# Shaping a minibinder against an anti-sigma factor antagonist

The target is an anti-sigma factor antagonist from Actinomycetes, or possibly one domain of it. Its binding site combines loops rich in acidic and aromatic residues with a largely nonpolar helical surface.

Target sequence: MGLWVGSEVFNGWRVVAVVGELDFDTVPMLATRLEEDVTGGWAVLDLGGVTFMTSAGLALLLEWHRRLAEKGGALRIAAPQAQVLRLFALADVVHVLDVRGTTQEACG

Starting minibinder, 79 residues: MNEKEKKELIEKLKVEVLDMIEILRFLKERGKEEGLEEKGNELFEIQAYLIEKKGGDKAEEIYREIKKKYEKEMKKLLS

Structure prediction before any mutation:
């Protein structure tokens, strides 16, 4: 299954929506889109369409968290599904990634 | 699976192992050392399951072999 990535600006946040599976095959596409689209310091990654994520996906999120924090901004995560939330909880990064239940909440 | 495809899979799965190690290093650097070895073991098993679902038993076998090669580095990190 492929990966779909779309982005738009909402309420001052660059919202990047991702649909599919985030793993070693697909993470390079998301990485490229983040480099192209996230040019400011404030981004939301909408994971509502992500059915599962491996360590490659999580490592990319943590890299972007660090990168935006260094600019004085933030990365927020919206709507992670159960497997992704479990991964975040096991890695103890839920508080690091500023997880919100919906994209609307993440942008407020 | 031909030899080119196998080499590509090995390199991709090496990325997954190295990214797991980087996640654990990130946690240690942020002072999350308590229970880190246990968390690392749980993370590894979840990733092995996901790798099996994507690439079958052979992909999981290769992933575990690669992780074994990095076990000394992981032990130094987690100690």
């Amino acid at each position: 299954m492929g990966l779909w990535v779309g982005s738009e600006v909402f309420n001052g946040w660059r919202v990047v929506a991702v649909v599919g599976e985030l793993d070693f095959d697909t993470v390079p596409m998301l990485a490229t889109r983040l480099e192209e689209d996230v040019t400011g310091g404030w981004a939301v990654l909408d994971l509502g369409g992500v059915t599962f994520m491996t360590s490659a996906g999580l490592a990319l999120l943590l890299e972007w968290h660090r990168r935006l924090a260094e600019k004085g901004g933030a990365l927020r995560i919206a709507a992670p599904q159960a497997q992704v939330l479990r991964l975040f909880a096991l890695a103890d990064v839920v508080h690091v990634l500023d997880v919100r239940g919906t994209t609307q909440e993440a942008c407020g | 699976m031909n030899e080119k495809e196998k080499k590509e899979l090995i390199e991709k799965l090496k990325v997954e192992v190295l990214d797991m190690i980087e996640i654990l290093r990130f946690l240690k650097e942020r002072g999350k050392e308590e229970g880190l070895e246990e968390k690392g073991n749980e993370l590894f098993e979840i990733q092995a399951y996901l790798i099996e679902k994507k690439g079958g038993d052979k992909a999981e076998e290769i992933y575990r072999e690669i992780k074994k090669k990095y076990e000394k580095e992981m032990k130094k990190l987690l100690s």

The binder's first helix runs from target Phe24 across Ser55 and Ala56 toward Leu62, while its second reaches target Asp23, Phe52 and Leu90. All structures and binding effects here are computed predictions, not measurements. Each design is made from the running best, initially the starting sequence, and compared with it.

## The second helix's flank

Binder Tyr49, in the second helix, has no consistent contact with the target. What happens to binding when the binder carries Tyr49→Glu?

Binding probably improves, and Glu49 is carried forward. The glutamate has no regular partner either, although binder Lys39 gains a hydrogen bond to the backbone of target Leu90. The contacts at position 49 do not explain the gain.

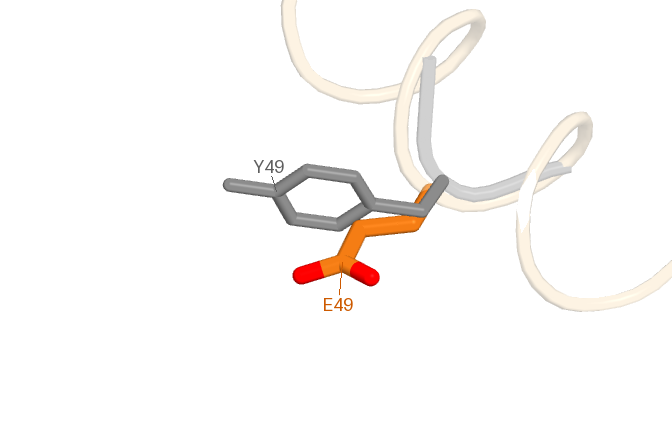
Tyr49→Glu, with the old side chain gray and the new one orange; target residues, blue in close-ups, are too distant to appear here. Here and below, any dashes link polar atoms that lie close in one sampled model; the text follows the consensus of the predictions, so the two can differ.

## The first helix, facing target Phe24 and Ser55

Binder Glu16 hydrogen-bonds to target Thr54 and Ser55 and to the backbone of Phe24, Ser55 and Ala56. What does Glu16→Ser do to the strength of the complex?

It is predicted to weaken it greatly, and no reliable bound arrangement emerges. Serine is probably too short to reach the backbone groups that glutamate engages.

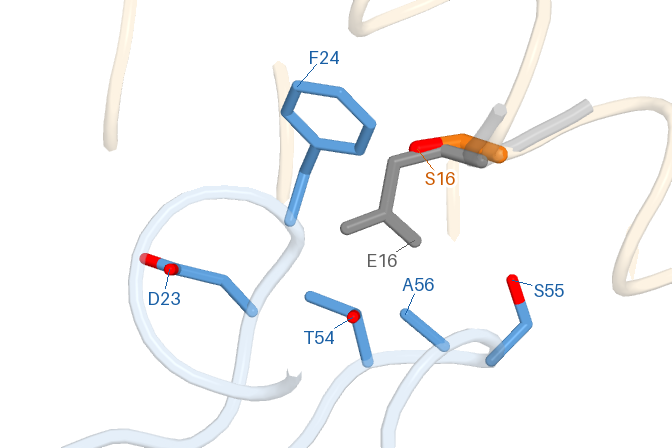
Glu16→Ser beside target Phe24, Thr54, Ser55 and Ala56.

While Glu16 holds that network, binder Glu42 rests against target Leu90, and binder Lys54 forms salt bridges with target Asp23 and Asp25. How does Glu16→Met + Glu42→Ile + Lys54→Arg affect the bound state?

The modelled bound state is strongly destabilised, leaving the binder's placement uncertain. Methionine cannot reproduce a carboxylate's hydrogen bonds, a plausible cause, but the three mutations are not separated.

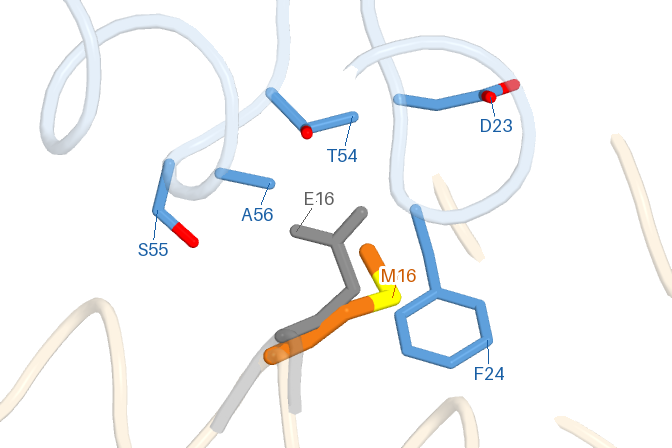
Glu16→Met near target Phe24, Thr54, Ser55 and Ala56.

Binder Ile23 sits against target Ser55 and Leu58. Is the Ile23→Phe design a poorer binder than the running best?

Yes, it is predicted to be far poorer, with no trustworthy complex to inspect. The larger, rigid ring may be hard to accommodate with these neighbouring residues and this binding orientation.

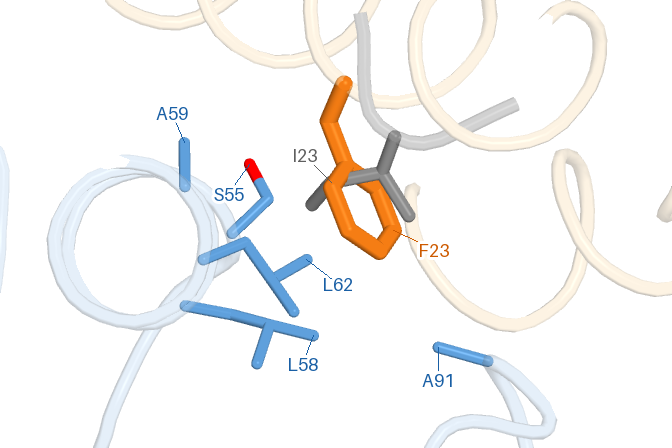
Ile23→Phe among target Ser55, Leu58, Ala59, Leu62 and Ala91.

Binder Lys12 lies against target Phe24 and pairs with Asp25, near the Glu16 network and the Lys54 salt bridges. What verdict would you give Lys12→Glu + Glu16→Asp + Lys54→Ala?

Very unfavourable: predicted binding falls sharply, and the binder cannot be placed reliably. Removing two positive charges and adding a negative one beside an acidic loop may hurt, as may aspartate's shorter reach. Their separate shares are unknown.

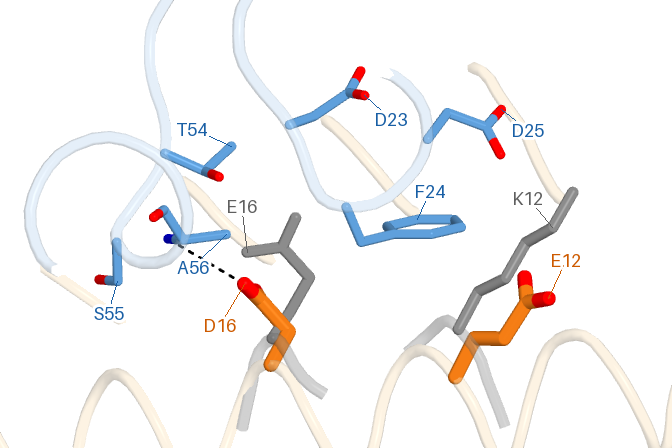
Glu16→Asp + Lys12→Glu with target Asp23, Phe24, Asp25 and Ser55.

Binder Lys12 offers both a hydrocarbon stem to target Phe24 and a charge to Asp25. Is Lys12→Met expected to enhance or reduce affinity?

It is expected to reduce it. Methionine still touches Phe24 but forms no salt bridge, and binder Lys54 trades target Asp25 for Glu21. Nonpolar contact alone appears not to replace the charge pairing.

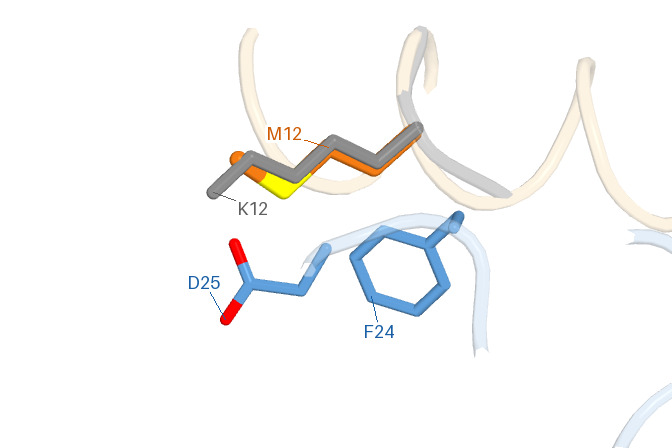
Lys12→Met beside target Phe24 and Asp25.

Binder Glu16 links the target's Phe24 loop to the helix beginning at Ser55. What happens to binding with Glu16→Thr?

Binding probably deteriorates severely, and no dependable binding mode is found. Threonine can hydrogen-bond, but its short, neutral side chain probably cannot span the same partners.

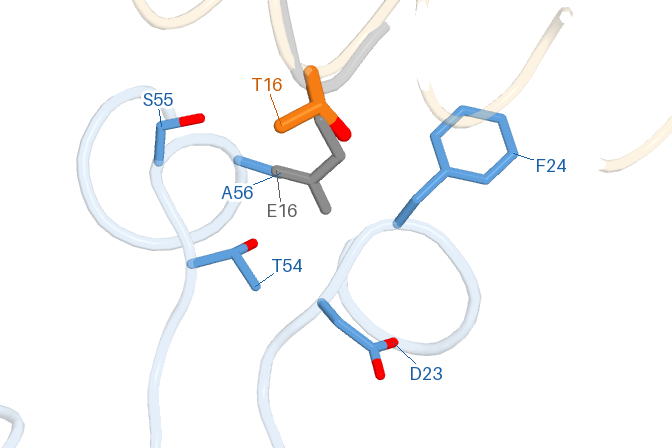
Glu16→Thr facing target Phe24, Thr54, Ser55 and Ala56.

Binder Lys12 still contacts target Phe24 and Asp25 in the running best. What does Lys12→Val do to the strength of the complex?

It weakens the predicted complex, whose geometry is too uncertain for contacts to be read. Like methionine, valine lacks the positive charge that seems useful beside Asp25.

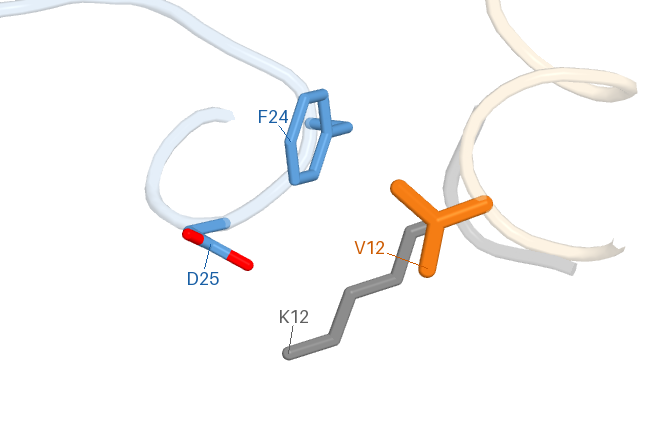
Lys12→Val next to target Phe24 and Asp25.

Besides its hydrogen bonds, binder Glu16 fits closely against target Phe24, Thr54 and Ala56. How would you characterise the impact of Glu16→His on the bound state?

The computed bound state is greatly destabilised, with no well-defined arrangement. Taken together, the replacements suggest that this spot needs both glutamate's reach and its carboxylate, which suits the exposed backbone NH groups at the start of a helix.

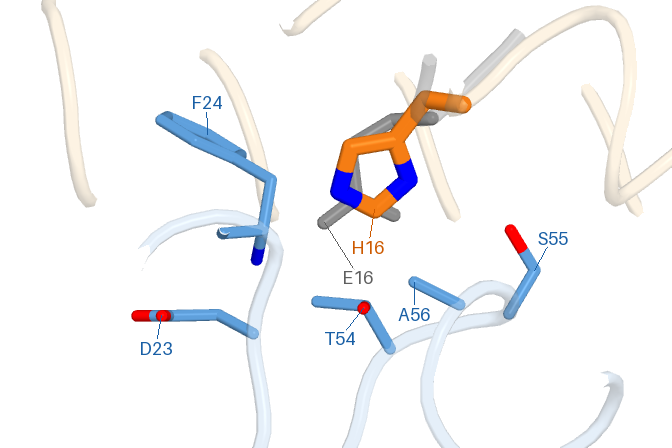
Glu16→His alongside target Phe24, Thr54, Ser55 and Ala56.

## The target's helical surface

Binder Asp19 touches target Ser55, Ala56 and Ala59. Is the Asp19→Tyr design a poorer binder than the running best?

No, it is predicted to be about equivalent, and Asp19 stays. Tyrosine covers the same residues. Binder Arg30 and Gln47 gain hydrogen bonds to the target while Glu16 loses some to Ser55, so the changes may cancel.

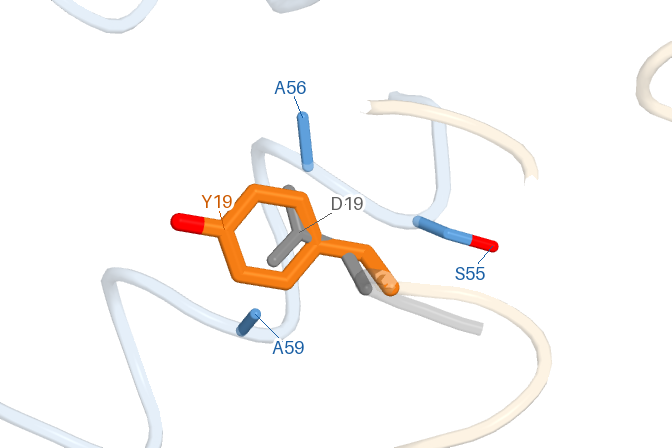
Asp19→Tyr over target Ser55, Ala56 and Ala59.

Binder Leu27, late in the first helix, leans on target Ala91. What verdict would you give Leu27→Gln?

Very favourable: predicted binding rises greatly, and Gln27 joins Glu49 in the running best. Glutamine hydrogen-bonds to the backbone of target Leu90 and touches Asp92. Its amide probably satisfies an exposed carbonyl near the helix end, which leucine cannot do. The whole binder also shifts, bringing its Leu9 onto target Phe24, Ile23 onto Ala91 and Ile46 onto Phe52, while Glu16 gives up some contacts.

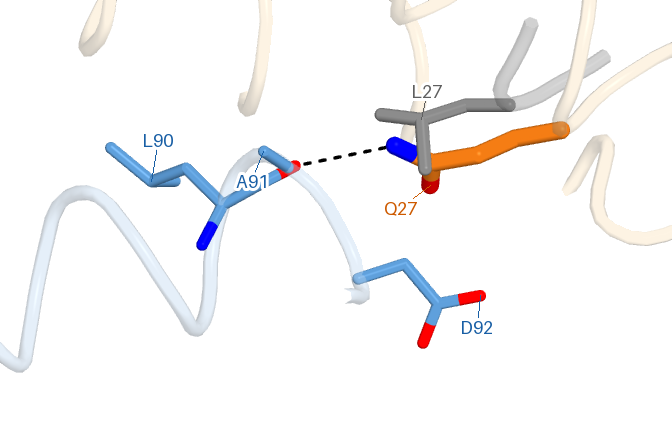
Leu27→Gln near target Leu90, Ala91 and Asp92, with the old binder superimposed on the new pose.

Binder Asp19 now only grazes target Ser55, Ile23 meets target Ala91, and Gln47 in the second helix has no lasting partner. Is Asp19→Leu + Ile23→Phe + Gln47→Ile expected to enhance or reduce affinity?

It is expected to enhance it, and all three mutations are kept. Leu19 covers target Ser55 and Ala56, Phe23 nestles among Ser55, Leu58, Leu62 and Ala91, and Ile47 makes no consistent contact. Binder Glu16 gains hydrogen bonds to the backbone of Ser55 and Ala56 but loses one to the Ser55 side chain.

Broader nonpolar packing plausibly helps, though no single mutation can be credited. Phe23 fared badly alone, so the shifted orientation or its companion mutations may make room for the ring.

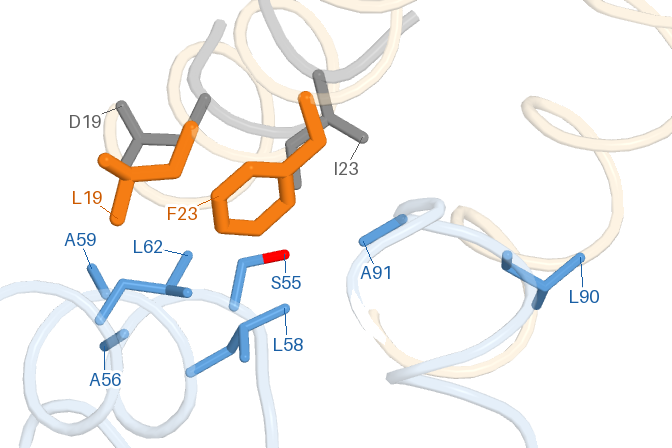
Ile23→Phe + Asp19→Leu against target Ser55, Ala56, Leu58, Leu62 and Ala91.

## The acidic loop and the binder's periphery

Binder Lys54 lies along target Asp23 and Phe24 and forms salt bridges with Asp23 and Asp25. What happens to binding with Lys54→Thr?

Binding probably deteriorates. Threonine only brushes target Met1, Phe24 and Asp25. Binder Phe23 gains contact with target Ala59, but this apparently cannot offset losing lysine's reach and charge.

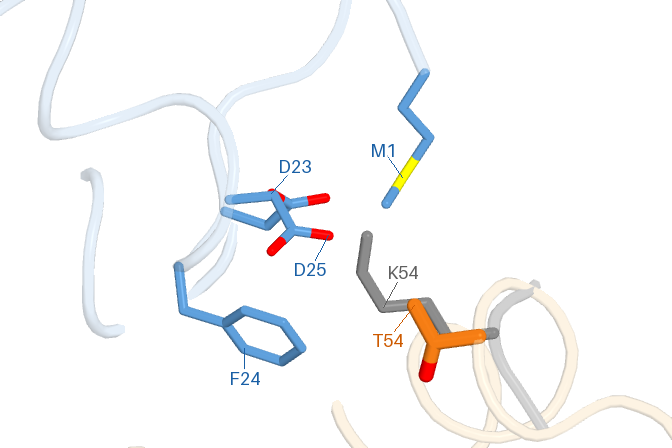
Lys54→Thr near target Met1, Asp23, Phe24 and Asp25.

The binder's own Ala59, in its third helix, has no persistent target contact. What does Ala59→Gly do to the strength of the complex?

Nothing notable is predicted, and alanine stays. Glycine does not engage the target either, which likely explains the indifference.

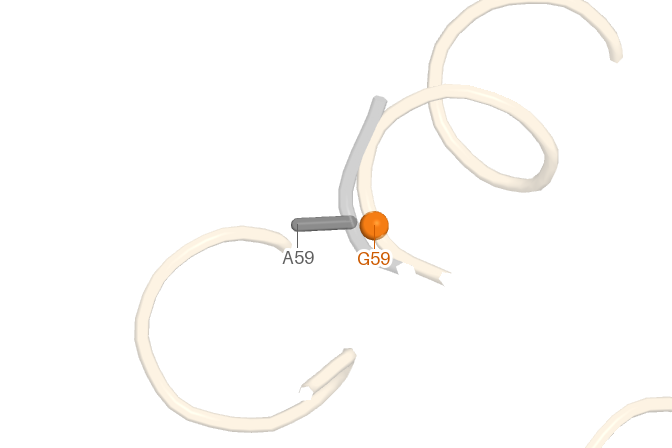
Binder Ala59→Gly, with no target residue near enough to draw.

Binder Leu13, in the first helix, presses against target Phe24. How does Leu13→Phe affect the bound state?

Its predicted stability is essentially unaltered, so leucine remains. Phenylalanine meets the same target ring, suggesting that either hydrophobic side chain serves.

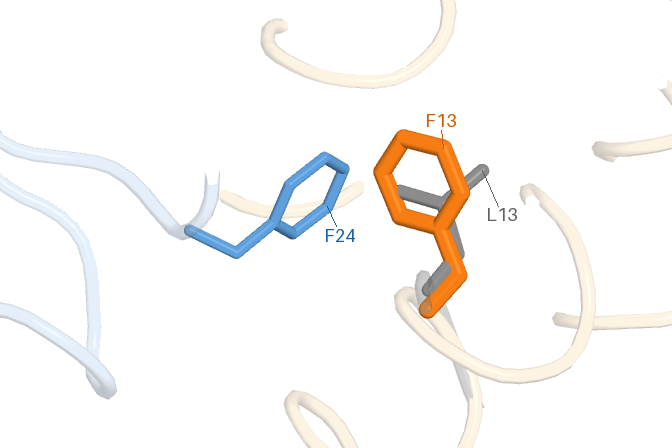
Leu13→Phe beside target Phe24.

Along the second helix, binder Lys39 touches target Leu90, Glu49 now reaches Phe52, and Lys54 pairs with Asp23 and Asp25. Is the Lys39→Ile + Glu49→Ala + Lys54→Ile design a poorer binder than the running best?

Yes, it is predicted to be poorer. Ile39, Ala49 and Ile54 retain contact with target Leu90, Phe52 and Phe24 respectively, but the salt bridges at position 54 disappear. So do those from binder Lys12 to target Asp25 and binder Lys32 to target Asp92. Lost charge pairing is a likely cause, consistent with Lys54→Thr, although the other mutations may contribute.

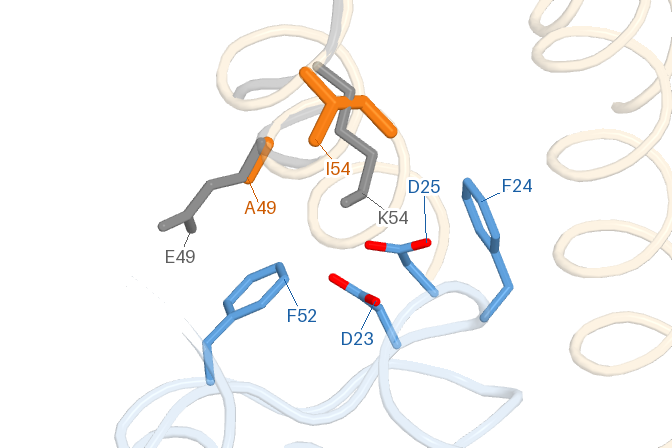
Lys54→Ile + Glu49→Ala with target Asp23, Phe24, Asp25 and Phe52.

## The whole interface

The best design overall carries Asp19→Leu + Ile23→Phe + Leu27→Gln + Gln47→Ile + Tyr49→Glu. Its interface is confidently modelled, and it is predicted to bind far better than the start.

Final sequence: MNEKEKKELIEKLKVEVLLMIEFLRFQKERGKEEGLEEKGNELFEIIAELIEKKGGDKAEEIYREIKKKYEKEMKKLLS

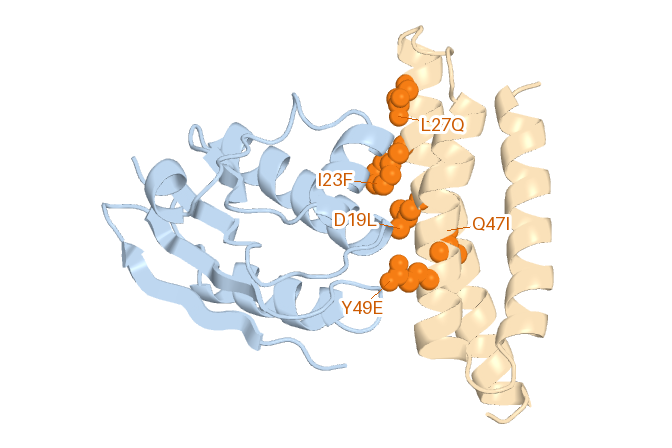
The final complex, with the target pale blue, the binder pale orange and side chains that differ from the start as orange spheres.

The predictions favour two polar anchors on the binder's first helix: glutamate at 16, bonding to target Thr54 and the backbone of Ser55 and Ala56, and glutamine at 27, bonding to the backbone of target Leu90. Between them, Leu19 and Phe23 cover the helical surface, although the ring is favoured only in the design that also has Leu19, Gln27 and Ile47.

Around this centre, the models favour hydrophobic side chains at binder positions 9 and 13 against target Phe24, at 46 and 50 against Phe52, and at 43 against Leu90. Lysines at 12 and 54 complement target Asp23 and Asp25. Further salt bridges join binder Lys32, Glu42 and Lys53 to target Asp92, Arg86 and Glu21 respectively.

The predictions argue against replacing Glu16, removing the positive charges facing the acidic loop, or adding bulk at binder position 23 without considering its surroundings.